Researcher: The target is a rosid protein listed as "Detected protein of confused Function".

Target sequence: MAQRMVGSVNDWSTVKLALDIGCGRGILLNAVATQLKKTGSSGRVVGLDPSKRTTLSTLRTANVEGVGEYVTCREGDVRSLPFGDNYFDVVVSAVFVHTVGKEYGHRTVQAAAERMRVLGEMVRVLKPGGVGVLWDLLHVPEYVRRLQDLKMEDIRVSERVTAFMVSSHMVSFRKPSQHVVGSGEVRLDWRC

Starting binder: SLEGLFTDREKRNEFLLMRQFARSVFEYMLEENGDEVDEEEMDEEFDEFMEENEEEFLRLVEQ

In silico complex, binder last:
């Protein structure tokens, strides 16, 4: 799965900043870092997780894998990312978004609103033309609907892992390039 | 040699990622069934789940 998610990005040599939301023990994070290292990129990957306990173990793992210089890790609120608009070239998340808002019960409107907030933040911090990749076991139809409402392009869904009677899906998308306002050649992308 | 070591890391990372996925499925199934499990027993219950599903898990890792 990590290699399939990384493979959804066409050209890692152009990636300067990537974000892994809900990075956990850093497995996907280090796969991204390995890809940056392979391309000789000056790029970096940031891991963000709501748990401070994962930060130290994630950095230790990155060092053991020889990619520590490509990785930073932060504890933070995934519903309010500590980054500016249009900051990352790539945003990824694996087996995480379904956990957001579970304190309300995963089927509640409150939990769904929290997950939609995370998706909104993923799109906000993604650069125009940037790529997002998600892998999750639950709520994939609502993720797709949110990405459509946010006017994301090239939304692709594929079933990747079906195990223990549960199907999981990978969702990839691209944030539209911004249009330059000018006479005769203007195409306007509507934000939100 | 380095390629061999790198391949082993990729397999180890795939194993860990699939185990994380299996844990998420296990927790979802508990919630759907309305089962209550103490935090102290959660790891033991998960280990039992993994033993019961060992063959399926190994197929996921090896695909």

All structures and outcomes here are computed, with each mutation's effect judged from a predicted complex and not from measurement.

What do N13D and E32S, both in the binder's first helix, do?

Modeller: The design ranks about the same, so the baseline stays. Asn13 only grazes the target's Ile27 and Glu65, and Asp13 rests against Ile27. Ser32 gives up Glu32's hydrogen bond to target His106 and salt bridge to Arg107, which suggests those links are dispensable.

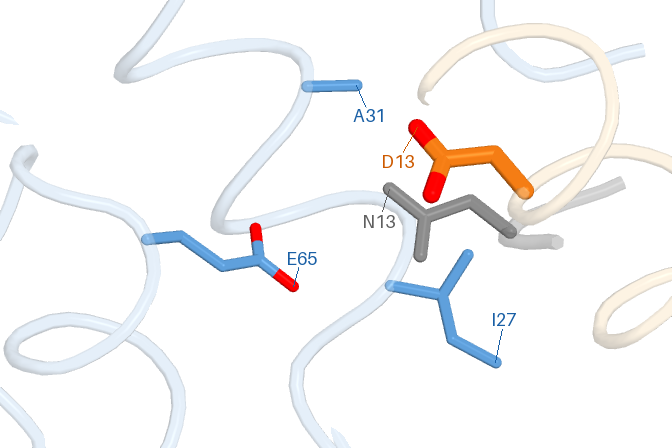
N13D near target Ile27, Ala31 and Glu65, with the old side chain gray, the new one orange and target residues blue. In every panel, a dashed line is a polar contact in that particular model; the description keeps to bonds found in a majority of the models.

Researcher: What about L17G in the first helix with L60T in the second?

Modeller: Computed binding drops sharply, and both are discarded. Leu17 lies against the target's Met1, Ala2, Ile27 and Trp135, and Leu60 against Ala163. The variant cannot be placed reliably. Stripping the side chain from that hydrophobic cluster is a plausible cause, though Thr60 may contribute.

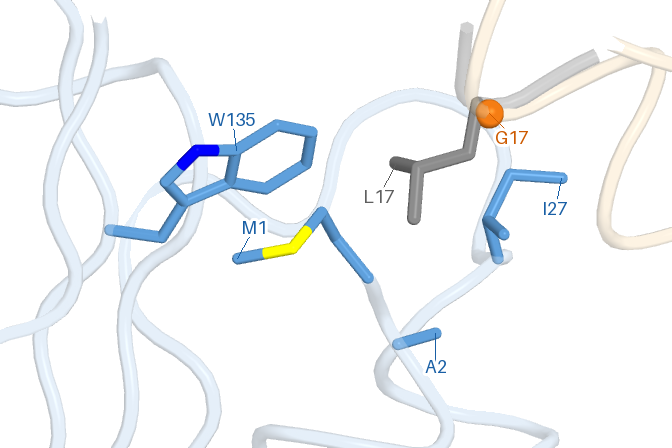
L17G with target Met1, Ala2, Ile27 and Trp135.

Researcher: And N13F with L17M, a helical turn apart?

Modeller: This pair ranks higher and becomes the baseline. Where Asn13 hardly reaches the target, Phe13 lies against its Asn30, Ala31 and Glu65. Met17 keeps the leucine's partners and adds target Leu28. A broad ring and a flexible nonpolar chain probably cover this surface more fully, but their shares cannot be separated.

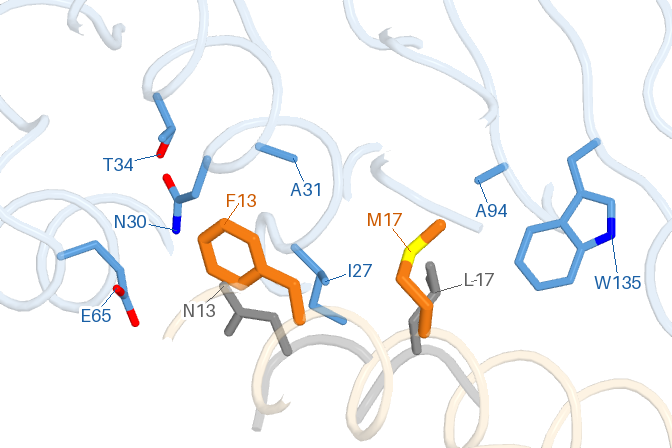
L17M and N13F with target Ile27, Asn30, Ala31, Glu65 and Trp135.

Researcher: How do M17G and Q20Y, on the same helix, fare?

Modeller: The design is far less likely to bind, by the model, and is set aside with no dependable placement. Glycine removes the side chain that meets target Ile27, Leu28 and Trp135. Tyrosine replaces a glutamine that touches target Val95 and hydrogen-bonds to Ala94's backbone. Both glycine variants at position 17 fare badly, hinting that it needs bulk, although neither is tested alone.

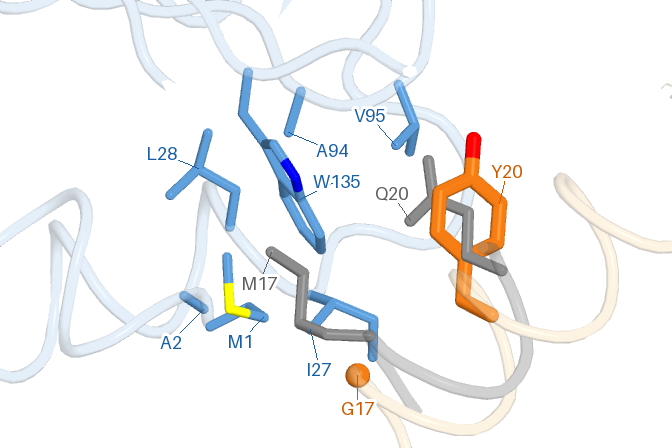
M17G and Q20Y with target Ile27, Leu28, Ala94, Val95 and Trp135.

Researcher: What happens with M18W and Q20L?

Modeller: They outperform the baseline in silico, and both carry forward. Trp18, in the first helix, meets the same target residues as the methionine: Met1, Trp135 and Val161. Leu20 loses the backbone hydrogen bond to target Ala94 but keeps Val95 and adds Ile27. These largely nonpolar surroundings may favor hydrophobic coverage over that bond.

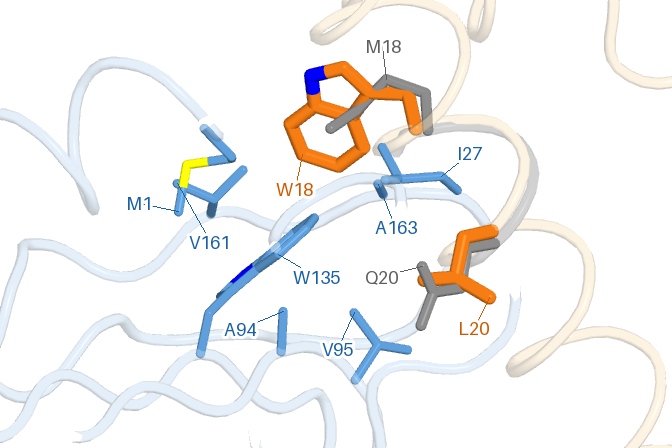
M18W and Q20L with target Met1, Ile27, Val95, Trp135 and Val161.

Researcher: What of R9Q and V25A, also in the first helix?

Modeller: Computed binding goes up, making this the baseline. Gln9 keeps the hydrogen bond to target Glu65's backbone, swaps the salt bridge for a hydrogen bond to its side chain, and leaves Thr34. Ala25 loses target Phe164 but retains Val166. The binder's Phe21 and Tyr28 now reach Val166 too, and its Met29 meets Met165, so the smaller residue may let the helix settle closer.

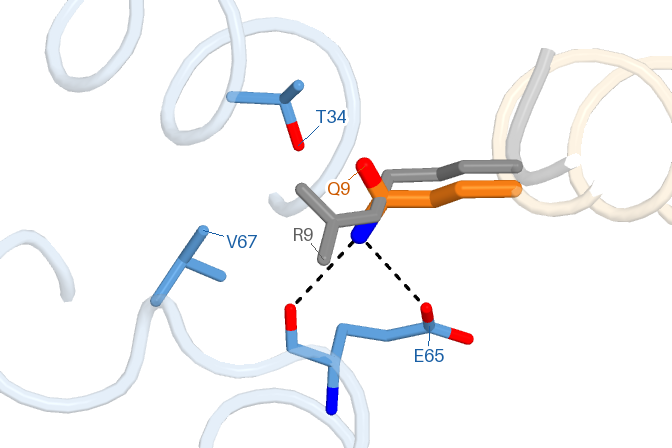
R9Q with target Thr34, Glu65 and Val67.

Researcher: How about R12Y and F21Y along that helix?

Modeller: The variant scores below the baseline and is dropped. Tyr12 merely brushes target Glu65, with which Arg12 forms a salt bridge. Phe21 nestles among target Val95, Trp135, Leu137, Ala163, Phe164, Val166 and Ser168. Tyr21 hydrogen-bonds to Val166's backbone but loses Val95. A hydroxyl may be costly in so hydrophobic a pocket, though either mutation could be responsible.

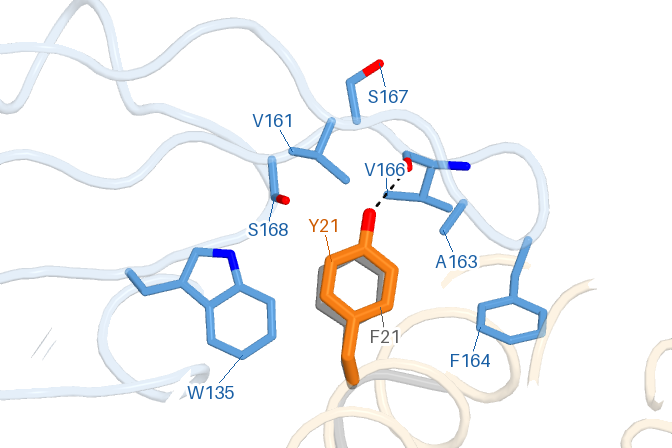
F21Y with target Trp135, Ala163, Phe164, Val166 and Ser168.

Researcher: And R12Q, paired with F57L in the second helix?

Modeller: The ranking is essentially unchanged, and neither is kept. Gln12 also forfeits the salt bridge to target Glu65, while Leu57 touches target Phe164 as the phenylalanine does. The bridge therefore looks optional, which shifts suspicion toward Tyr21 in the previous round.

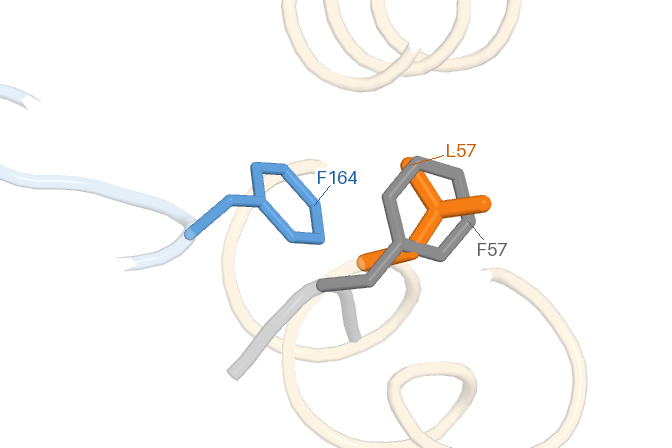
F57L with target Phe164.

Researcher: What do F21T and Y28Q do to the first helix's fit?

Modeller: The design ranks far lower, with no trustworthy arrangement on the target, so the baseline holds. Threonine is small and partly polar, and probably leaves Phe21's pocket underfilled. Glutamine also removes the Tyr28 ring that lies against target His106, Leu138 and Val166.

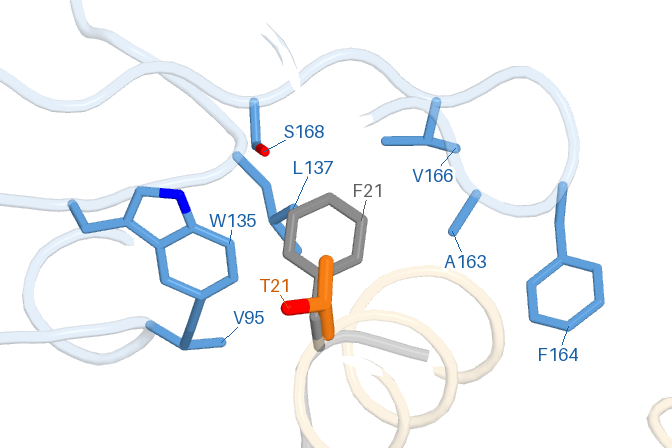
F21T with target Val95, Trp135, Leu137, Phe164 and Val166.

Researcher: What about the neighboring mutations F13D and E14P?

Modeller: They underperform badly in silico and are not retained. Asp13 loses the ring's contacts with target Asn30, Ala31 and Glu65. Glu14 hydrogen-bonds to the backbone of target Met1, Ala2 and Gln3, whereas Pro14 only skims Met1 and may distort the helix. The binder's Gln9 loses its bonds to Glu65 as well. Aspartate is tolerated in place of Asn13 earlier, so the lost ring and the proline are likelier causes than its charge.

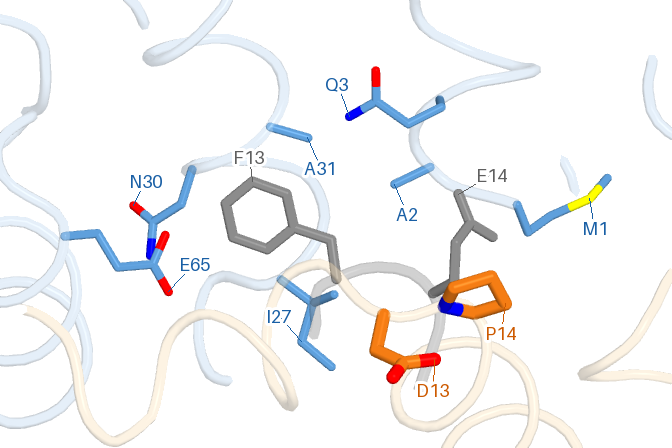
F13D and E14P with target Met1, Ala2, Gln3, Asn30, Ala31 and Glu65.

Researcher: How do E10Y and A22F in the first helix compare?

Modeller: Computed binding goes down, so both are left out. Tyr10 trades the glutamate's contact with target Gln3 and salt bridge to Lys38 for contact with Thr34 and a hydrogen bond to Gln35. Phe22 keeps target Phe164 and adds Thr162, but the binder's Phe21 loses Ala163 and Phe164, and its Ser24 loses Leu137. The added bulk may pry the central contacts apart.

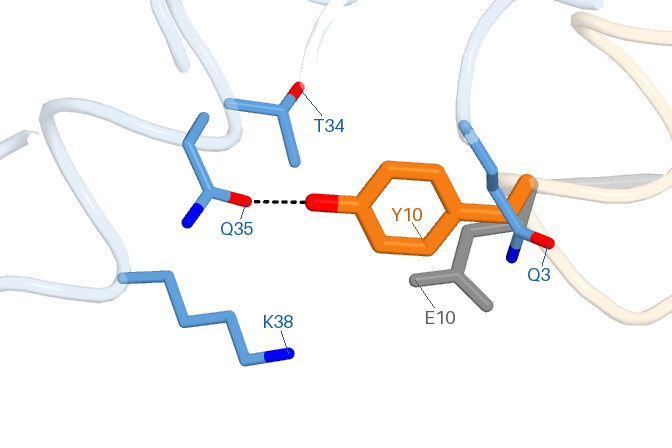
E10Y with target Gln3, Thr34, Gln35 and Lys38.

Researcher: And F6Y, in the loop before that helix, with A25E?

Modeller: By the model, binding becomes much less likely, and the baseline stands. Phe6 touches target Gln3, and Ala25 sits against Val166. The variant's position is too uncertain to read contacts from, but pushing a longer, charged side chain into that snug nonpolar spot is the likelier problem.

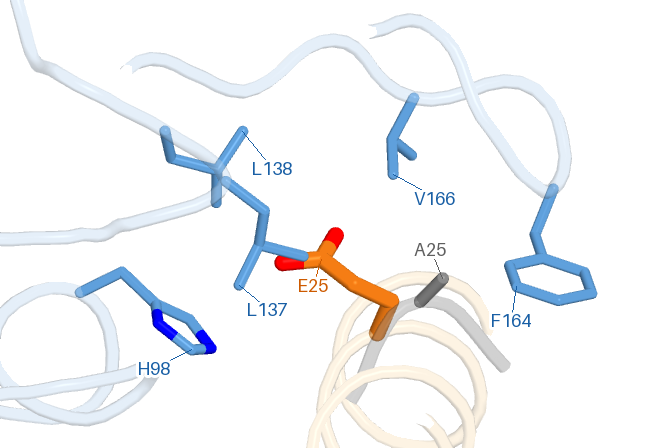
A25E, laid onto the baseline's pose, with target His98, Leu137, Leu138, Phe164 and Val166.

Researcher: What comes of F6M with E14Y?

Modeller: This pair scores far below the baseline and is discarded. Met6 makes no lasting contact in place of Phe6's with target Gln3. Tyr14 touches target Met1 but loses the glutamate's backbone hydrogen bonds. The binder shifts, and its Gln9 lets go of Glu65. Together with the proline round, this suggests that Glu14's carboxylate anchors the start of the target chain.

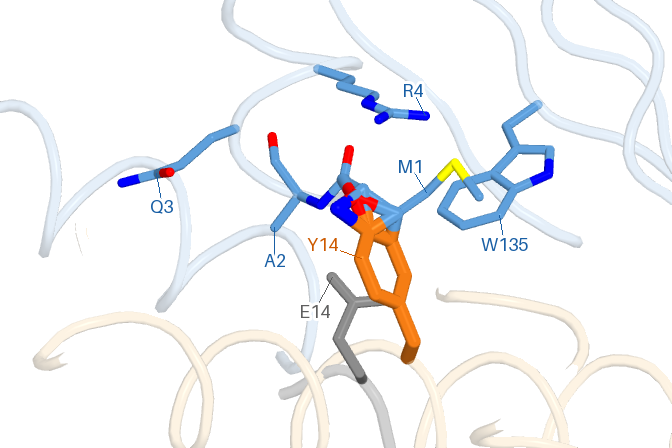
E14Y with target Met1, Ala2, Gln3, Arg4 and Trp135.

Researcher: What about L16G in the first helix and F57M in the second?

Modeller: The design ranks higher and takes over as the baseline. Gly16 gives up most of the leucine's contact with target Ile27, while Met57 stays against Phe164. The binder's Met50 now joins it there, its Trp18 reaches Ala163 and its Phe13 reaches Thr34, though its Leu20 loses Ile27 and its Tyr28 loses His106. The helices may be settling differently, but the contacts do not clearly explain the gain.

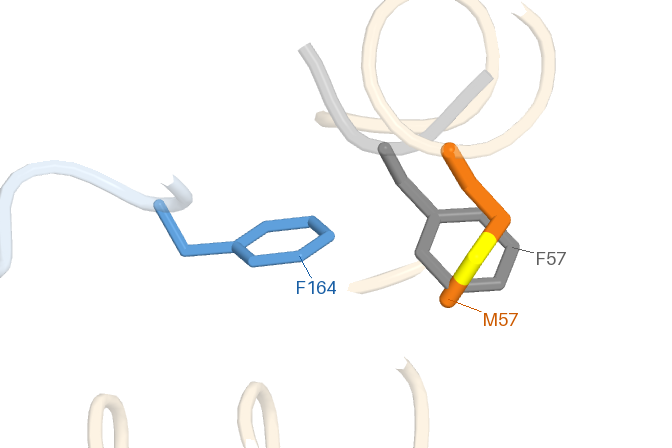
F57M with target Phe164.

Researcher: How does D8T, in the opening loop, do with F21L?

Modeller: Computed binding holds level, and neither is adopted. Position 8 makes no persistent target contact either way. Leu21 keeps only Trp135 and Val166 of the phenylalanine's target partners, so a smaller hydrophobic side chain apparently suffices.

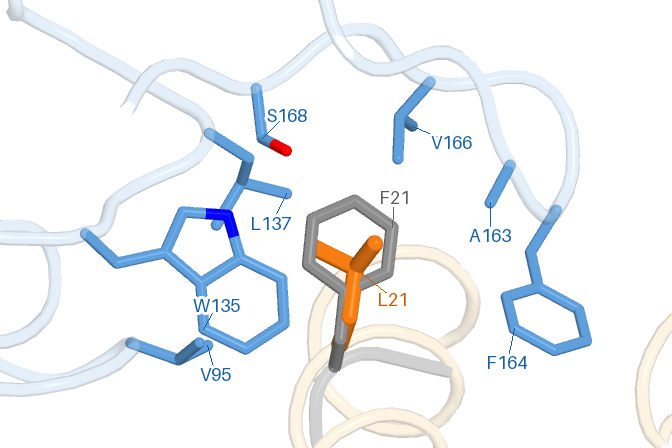
F21L with target Val95, Trp135, Leu137, Phe164 and Val166.

Researcher: And M29N in the first helix with V37L in the loop after it?

Modeller: They score on a par with the baseline, which remains. Met29 lies against target Met165 and Val166, which Asn29 scarcely reaches, and residue 37 has no stable target contact before or after. Met29's contacts seem to be peripheral.

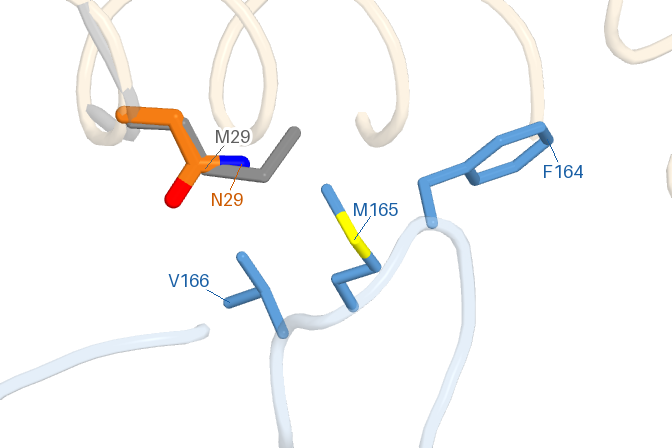
M29N with target Phe164, Met165 and Val166.

Researcher: What do F13L and F21Q do at those first-helix positions?

Modeller: The ranking falls steeply, and both are dropped. Leu13 keeps target Asn30 and Ala31 but loses Thr34 and Glu65. Gln21 exchanges all its hydrophobic contacts for a hydrogen bond to target Ser168. Since leucine is tolerated at position 21, polarity there is a likely culprit, though Leu13 may add to the loss.

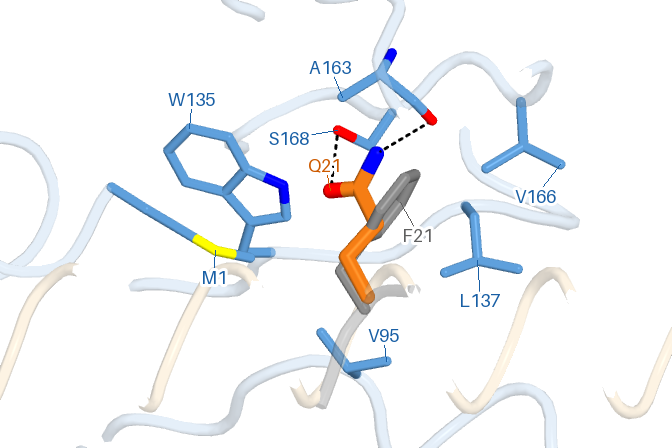
F21Q with target Val95, Trp135, Leu137, Val166 and Ser168.

Researcher: And F21L with S24A, a turn further along?

Modeller: The variant performs about equally in silico, leaving the baseline in place. Leu21 again retains target Trp135 and Val166, and Ala24 touches Leu137 just as the serine does. Ser24's hydroxyl appears unnecessary.

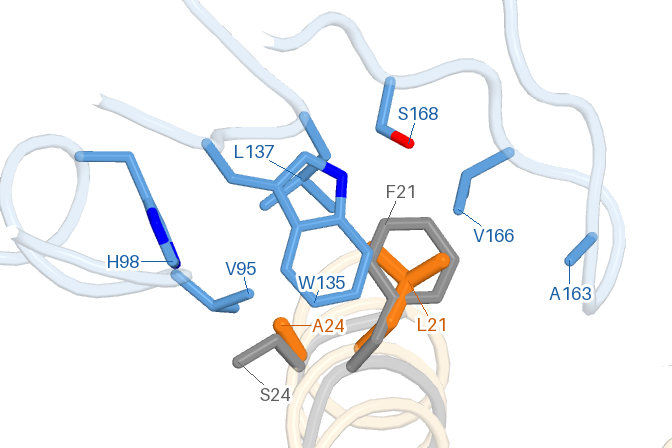
F21L and S24A with target Val95, Trp135, Leu137 and Val166.

Researcher: Which design is best overall?

Modeller: The one carrying R9Q, N13F, L16G, L17M, M18W, Q20L, V25A and F57M. It ranks far above the start, with a confidently predicted interface.

Final binder: SLEGLFTDQEKRFEFGMWRLFARSAFEYMLEENGDEVDEEEMDEEFDEFMEENEEEMLRLVEQ

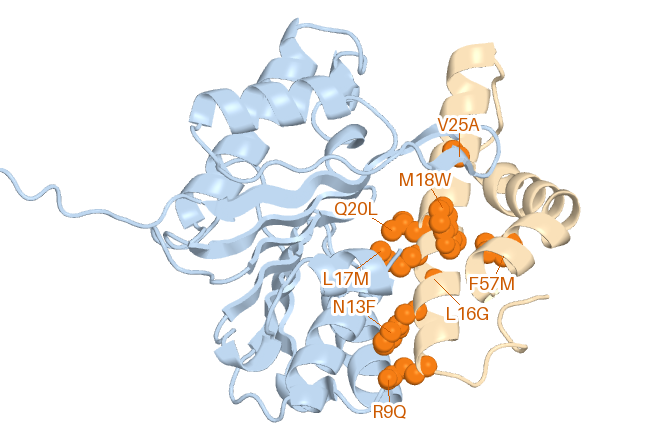
The final complex, with the target pale blue, the binder pale orange and side chains that differ from the start as orange spheres.

Researcher: So what does this target want from a binder?

Modeller: The predictions favor a hydrophobic face on the first helix, with the caveat that every mutation comes paired with another. That face has Phe13 against target Asn30 and Ala31, Met17 and Trp18 around Trp135, Leu20 on Val95, and phenylalanine or leucine at position 21 by Trp135 and Val166. Small residues seem to suit binder positions 22 and 25. Glu14 bonds to the start of the target chain and Gln9 to Glu65, while the second helix surrounds target Phe164, with a nonpolar residue at position 57. The binder's Arg12, Met29 and Glu32 look more replaceable. The predictions argue against glycine at position 17, polar side chains at 21, bulk at 22, glutamate at 25, and giving up Glu14's backbone hydrogen bonds.